# Tuning a nanobody against an HNH endonuclease

The starting design is a 118-residue nanobody (VHH) with no settled position on its target, an HNH endonuclease from Weiservirinae. All structures and binding outcomes here are predicted by a model, and none is measured in the lab.

Target sequence: MARRNLAAEQRNRLIHEAIIEHRAGGRCECDGLCGKQHDAGRCPNKQGHEALDGRRLVVSLMVLQLDEHQGEVDTNLAALCQGCVSRRRARMAALAAEADERRSVEAQHEPLFELTP

Starting nanobody: EVQLVESGGGLVQPGRSLTLSCAASGFIVSDNYMGWYRQAPGKQRELVAAIVEDVTIYADSVKGRFTISRDNAKNSIYLQMNSLRPEDTALYYCARGTVEPDYFEYVWGQGTQVTVSS

A model of the two together, with the target as the first chain:
Amino acid sequence: MARRNLAAEQRNRLIHEAIIEHRAGGRCECDGLCGKQHDAGRCPNKQGHEALDGRRLVVSLMVLQLDEHQGEVDTNLAALCQGCVSRRRARMAALAAEADERRSVEAQHEPLFELTP
Amino acid sequence: EVQLVESGGGLVQPGRSLTLSCAASGFIVSDNYMGWYRQAPGKQRELVAAIVEDVTIYADSVKGRFTISRDNAKNSIYLQMNSLRPEDTALYYCARGTVEPDYFEYVWGQGTQVTVSS
């Protein structure tokens, strides 16, 4: 109903500003979310600066929803640099593919209906 | 005319609680980005908490102690501040945020002073 009175673009830009600039202080918030262990426990990359993790790019933080089932709540949103986003997405895709494979194998072994002795 | 009026500030002892209120006129609070910001002497204004639709955002320094909320019937937002510390001392501002093509625009209230001191 009135939930989407802001244009989606305006809403996202305001949320992203608040998280990236004010909560995160312009720094990537990855504390291992991507699977890489960061030296001081948190990725050192900063918005607008060259990446410090060997990538040759200017850091541009993206706000990512961590768990697709929890929605857009504070604890489920993280500002991540391109490297951490890429690694996390690859990791989540691999885990999803593993889960799909397991379900496929399990379905092959389930009976079509229960049989009583 | 868009207006934001803060209230509820005061002098309190450490560990106590306060509730700040912000009454809005000229627009519907539930349709907008609303936030609480604060500015201590000699420091830049910083986000404390924000609410837009069903998303809330908190500064790390206040998580678990402060809560932003919205009352659509009163067209108001609130900041419940628990376990107050001397470092929470600041002028607290209510803000409405909007996006323009080239910049972010905020409308600010006059501010309400919160002083945490023994």

Residues are numbered sequentially along each chain, with no antibody numbering scheme. Mutations are always in the nanobody, whose binding loops are CDR1, CDR2 and CDR3. Each variant is built on, and compared with, the current lead, meaning the best design so far.

1. V55→Q/T98→F puts a polar amide in CDR2 and an aromatic ring in CDR3. With the starting design unplaced, neither old residue has reliable contacts. The variant scores below the start and is dropped. It finds no settled position either, so contacts cannot explain the result.

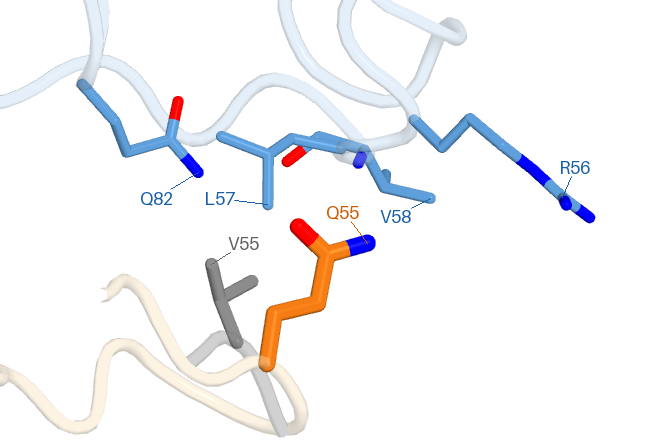
V55→Q near target R56, L57, V58 and Q82, with the old binder laid onto the new pose, the old side chain gray, the new one orange and target residues blue. The close-ups each come from a single predicted structure, whose polar contacts are dashed; some don't hold up in repeat predictions, and the text doesn't count them.

2. V99→W swaps a small branched CDR3 residue, with no known partner, for the largest aromatic side chain. The modelled interaction gets weaker, and the valine stays. The added bulk leaves the nanobody's placement uncertain.

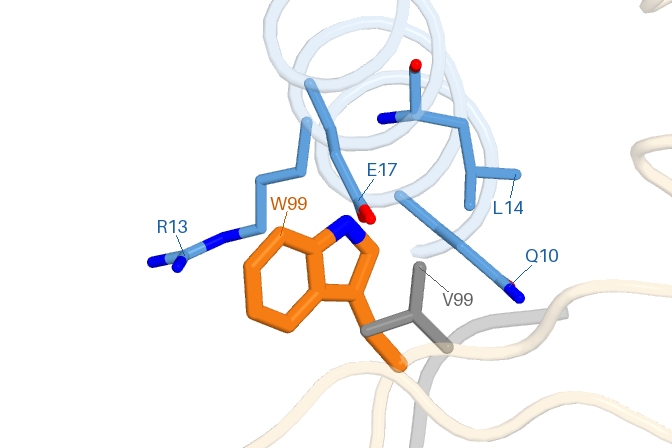
V99→W, shown with target Q10, R13, L14 and E17.

3. E53→R reverses a charge in CDR2, where the glutamate's contacts are undefined. By the model, this variant is less likely to bind than the start, so it is set aside. A positive charge may be unwelcome here, though there is no dependable structure to show why.

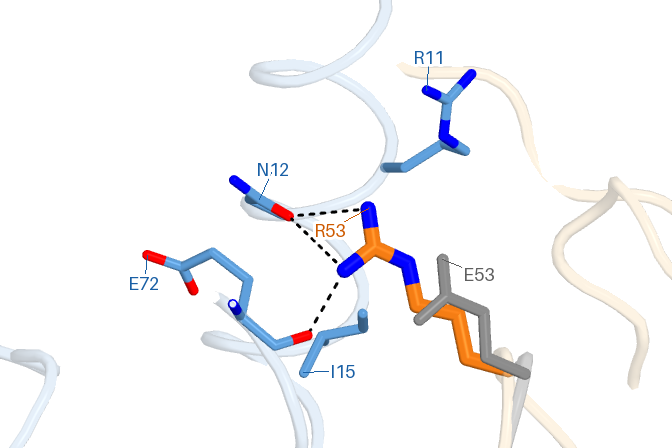
E53→R near target R11, N12, I15 and E72, with the old binder laid onto the new pose.

4. E53→W replaces the same glutamate with a large neutral ring system. It scores below the start, which remains the current lead, and again no clear pose emerges. Both replacements remove a negative charge, hinting that the acid is useful.

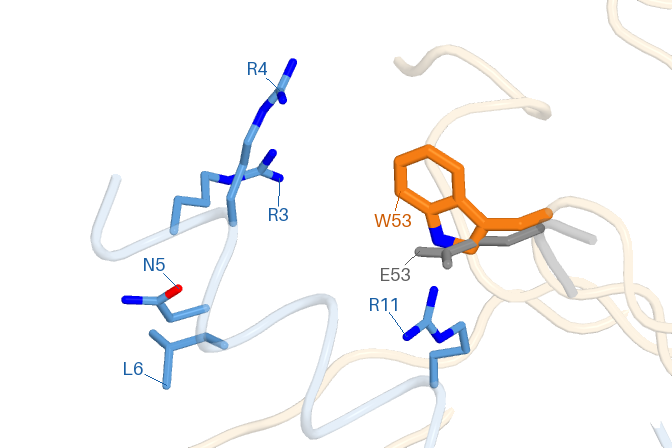
E53→W beside target R3, R4, N5, L6 and R11.

5. G97→I/E100→D gives a flexible CDR3 glycine a branched side chain and shortens a nearby acid. Neither original residue has an assignable partner. The predicted interaction weakens and both mutations are discarded, with no trustworthy contacts to suggest a cause.

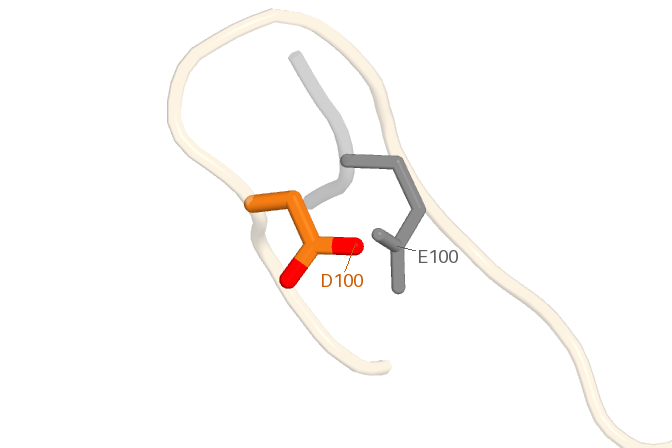
E100→D, with no target residue close enough to draw.

6. F104→I trades a flat CDR3 ring, whose contacts are unknown, for a smaller branched hydrophobe. This variant scores far above the start and becomes the current lead. The nanobody now takes a defined position, with its I104 resting against L14 and E17 on a target helix. Isoleucine probably fits against that helix in a way the broad, rigid ring cannot.

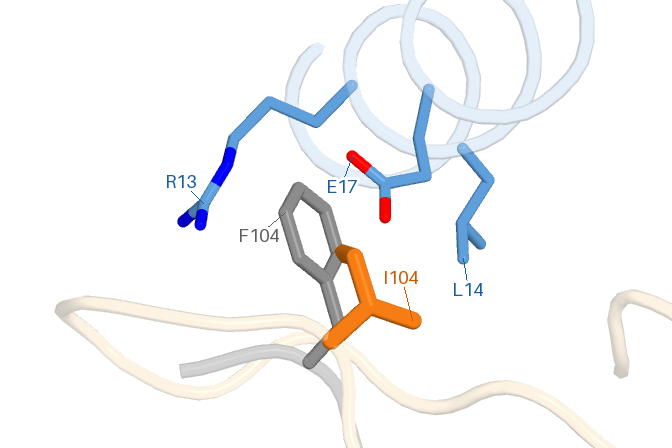
F104→I, shown with target R13, L14 and E17.

7. Y33→M/V52→I changes CDR1 and CDR2 together. The tyrosine lies against target L14 and A18, and the valine touches target I15. The modelled interaction gets stronger, and both mutations carry forward. M33 keeps contact with target L14, while I52 reaches both L14 and I15. Nanobody E53 also gains a hydrogen bond to the backbone of target N5 and a contact with L6. A closer fit around the helix's nonpolar face is plausible, but neither mutation can be credited alone.

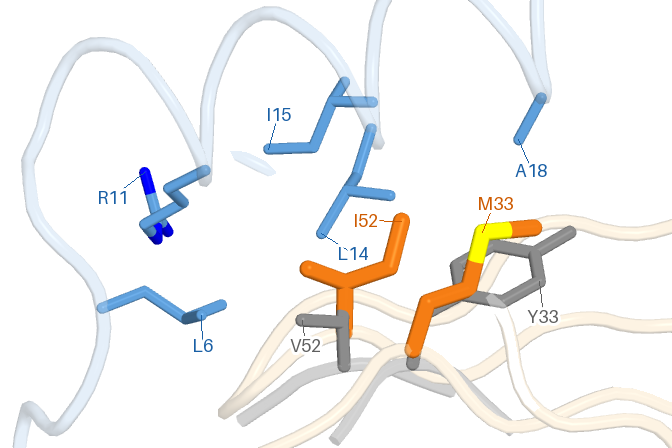
Y33→M/V52→I among target L6, R11, L14, I15 and A18.

8. V99→N/E100→Q places two amides in CDR3. The valine sits against target Q10, R13 and L14, and the glutamate's backbone hydrogen-bonds to R13. The variant scores about level with the current lead and is not adopted. N99 keeps the same neighbors and adds a hydrogen bond to the backbone of target Q10, while Q100 preserves the bond to R13. The extra bond may only repay the cost of taking an amide out of water.

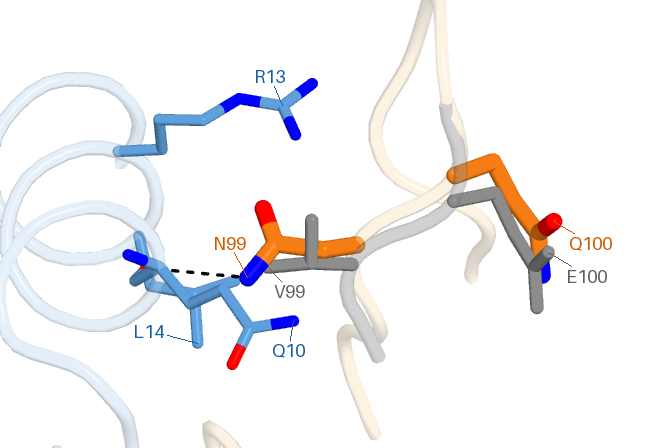
V99→N/E100→Q next to target Q10, R13 and L14.

9. M33→N puts a short polar residue in place of the CDR1 methionine that touches target L14. The model finds this variant far less likely to bind, so methionine stays. The defined pose is lost. Methionine and tyrosine both offer a sizeable nonpolar surface to the target leucine, which asparagine probably cannot supply.

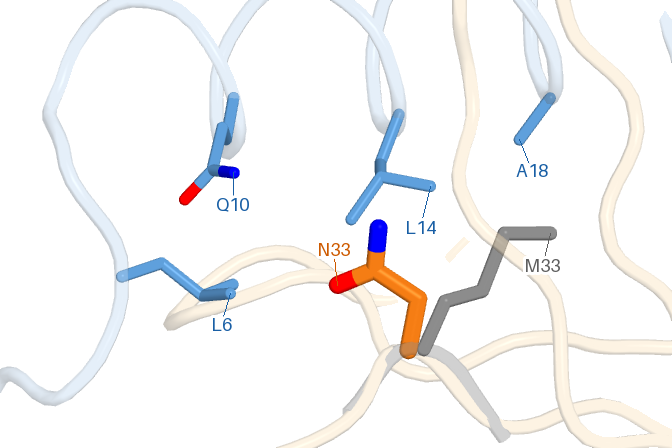
M33→N laid onto the earlier design's pose, with target L6, Q10, L14 and A18.

10. E53→M/Y106→G alters two polar residues. In CDR2, E53 forms salt bridges with target R4 and R11, hydrogen-bonds to the backbone of N5 and L6, and leans against L6 and R11. In CDR3, Y106 hydrogen-bonds to target E17 and H22. The modelled interaction gets much weaker, and the current lead stands. The variant has no reliable placement. Neither new residue can make those side-chain bonds, a likely cause, though their shares of the loss are unknown.

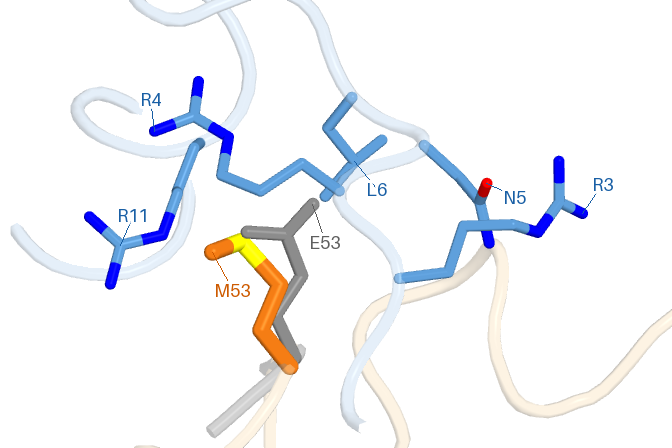
E53→M laid onto the earlier design's pose, with target R3, R4, N5, L6 and R11.

11. M33→Y/E53→D restores tyrosine where methionine meets target L14, and shortens the acid that reaches target R4, N5, L6 and R11. It scores below the current lead and is dropped. Y33 touches target L14 and A18, and D53 holds on to R11 alone, salt bridge included. Elsewhere, nanobody I52 picks up target R11, while nanobody D31 loses a salt bridge to target R3. Aspartate seems too short to reach the target backbone, although the tyrosine may also contribute.

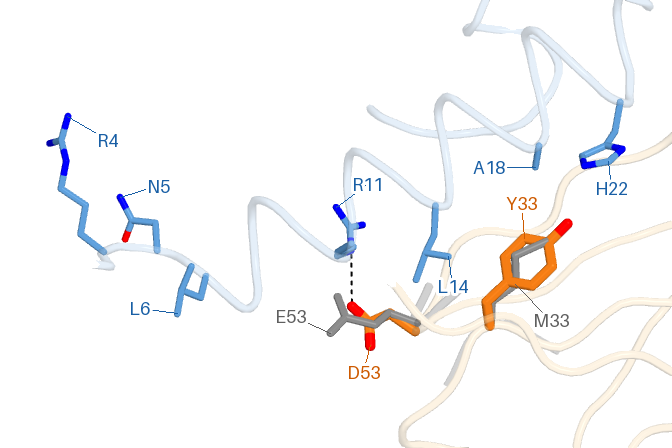
M33→Y/E53→D with target R4, N5, L6, R11, L14, A18 and H22.

12. I52→W/V55→L/P101→L enlarges two CDR2 hydrophobes and replaces a CDR3 proline. I52 contacts target L14 and I15, V55 contacts target I15 and E72, and P101 just grazes target R13. Predicted binding becomes far less likely, and none of the three is kept. The nanobody no longer settles in place. Crowding around target I15 could be responsible, as could a looser CDR3 without its proline.

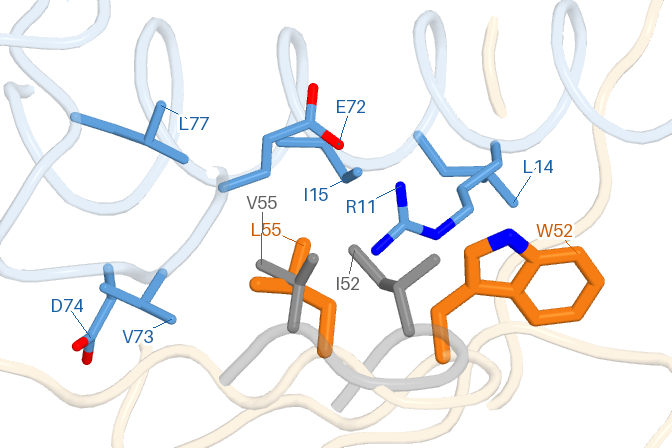
I52→W and V55→L near target R11, L14, I15, E72, V73, D74 and L77.

13. I52→M exchanges the branched side chain on target L14 and I15 for a flexible, unbranched one of similar volume. The variant scores far below the current lead, which keeps its isoleucine. No dependable pose remains. Since valine and isoleucine both support a pose here, a compact branched shape probably matters as well as hydrophobicity.

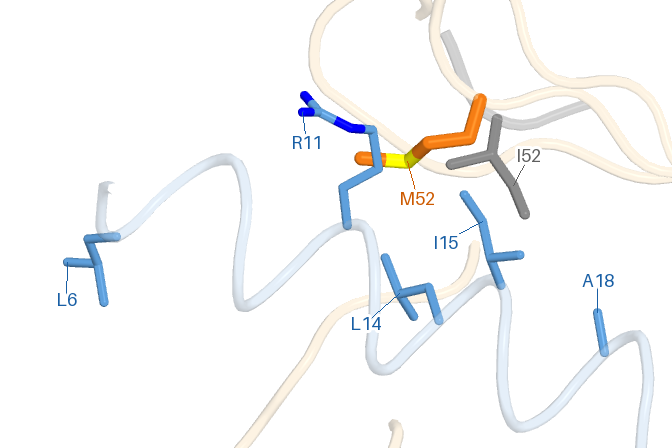
I52→M among target L6, R11, L14, I15 and A18.

14. E53→L/Y58→F/Y106→L makes three side chains less polar. Beforehand, E53 bonds with target R4, N5, L6 and R11, the backbone of Y58 in CDR2 bonds with target D74, and Y106 with target E17 and H22. The computed interaction weakens sharply, so the current lead is unchanged. The pose shifts, leaving L53 against target R11, F58 brushing target R23, and L106 without a consistent partner. Lost polar bonds at 53 and 106 are again the likely reason, but no mutation is isolated.

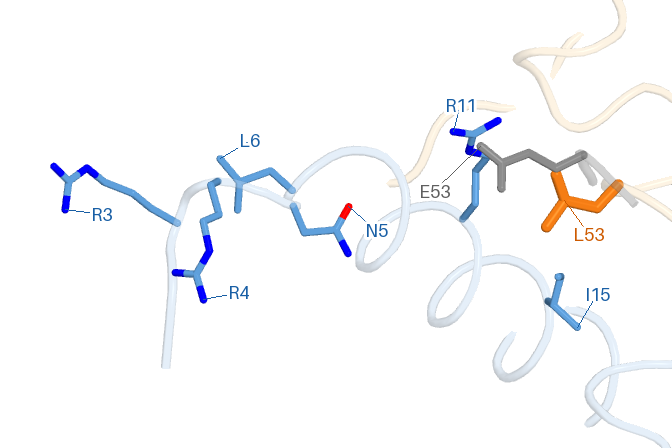
E53→L beside target R3, R4, N5, L6, R11 and I15.

15. D54→E/T56→A/E100→Q lengthens the CDR2 acid paired with target R11, trims a threonine that skims target D74, and neutralizes the CDR3 residue whose backbone bonds to target R13. The model rates this variant more likely to bind, and it becomes the current lead. All three contacts persist, but E54 now sits near the like charge of target E72, and nanobody D31 loses its salt bridge to target R3. These contacts do not explain the gain.

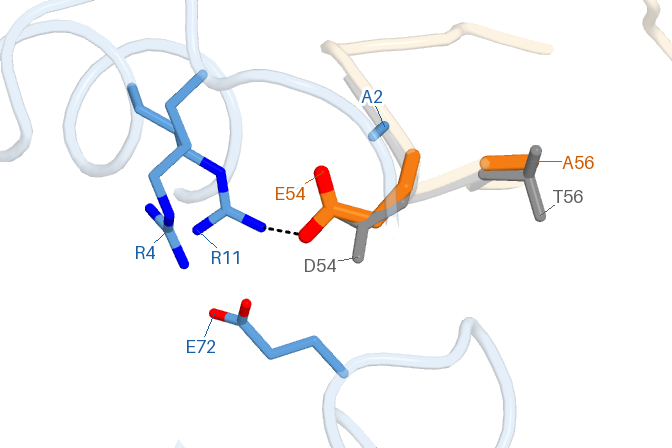
D54→E and T56→A with target A2, R4, R11 and E72.

16. I52→W/I104→R replaces two isoleucines, the first touching target L14 and I15, the second target L14 and E17. It scores far below the current lead and is discarded. Arginine could in principle pair with target E17, but the model finds no settled pose. Bulk at 52, charge at 104, or both probably disturb the fit around target L14.

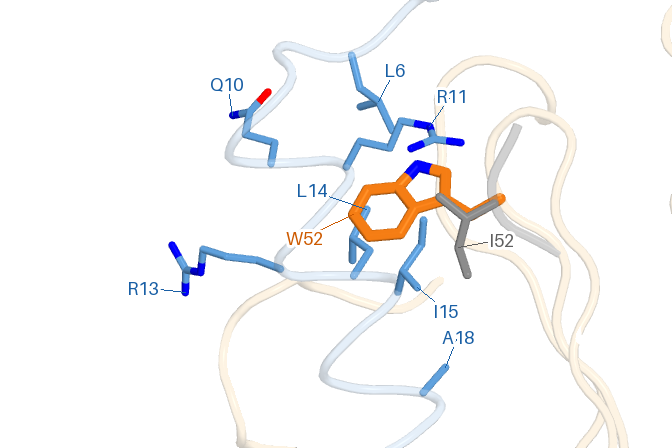
I52→W laid onto the earlier design's pose, with target L6, Q10, R11, R13, L14, I15 and A18.

The best design overall is variant 15, which carries Y33→M/V52→I/D54→E/T56→A/E100→Q/F104→I relative to the start. It scores far above the starting design, and its interface is predicted with moderate confidence.

Final nanobody: EVQLVESGGGLVQPGRSLTLSCAASGFIVSDNMMGWYRQAPGKQRELVAAIIEEVAIYADSVKGRFTISRDNAKNSIYLQMNSLRPEDTALYYCARGTVQPDYIEYVWGQGTQVTVSS

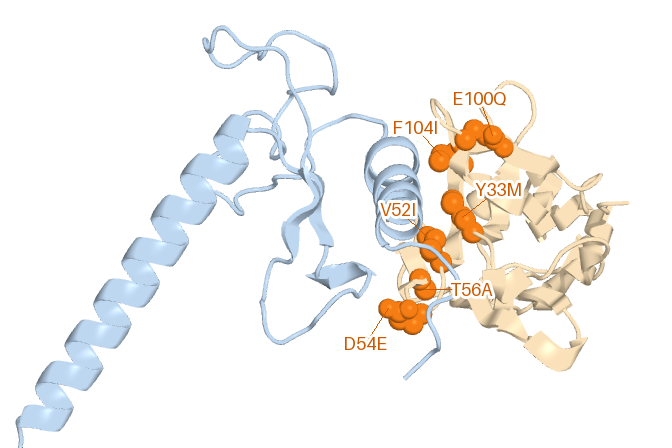
The whole final complex, with the target pale blue, the binder pale orange and side chains that differ from the start as orange spheres.

What the predictions favor is, first, a close nonpolar fit to the target helix bearing L14, I15 and A18. Nanobody M33, I52, V99 and I104 surround target L14, while nanobody V55 and I57 extend the patch and framework residues Y37 and L47 meet target H22. Single mutations give the clearest preferences: isoleucine over phenylalanine at 104, isoleucine over methionine at 52, methionine over asparagine at 33, and valine over tryptophan at 99.

Around that core, the predictions favor polar partners. Glutamate at 53 reaches both target R11 and the backbone of L6, and a second acid at 54 also pairs with R11. Tyrosine at 106 hydrogen-bonds to target E17 and H22, though it is never changed alone. Positions 58 and 100 bond to target D74 and R13 through their backbones, and 100 accepts either glutamate or glutamine.

By the model, the things to avoid are large aromatic rings at 99, 104 and probably 52, a short polar residue at 33, and losing the negative charge at 53.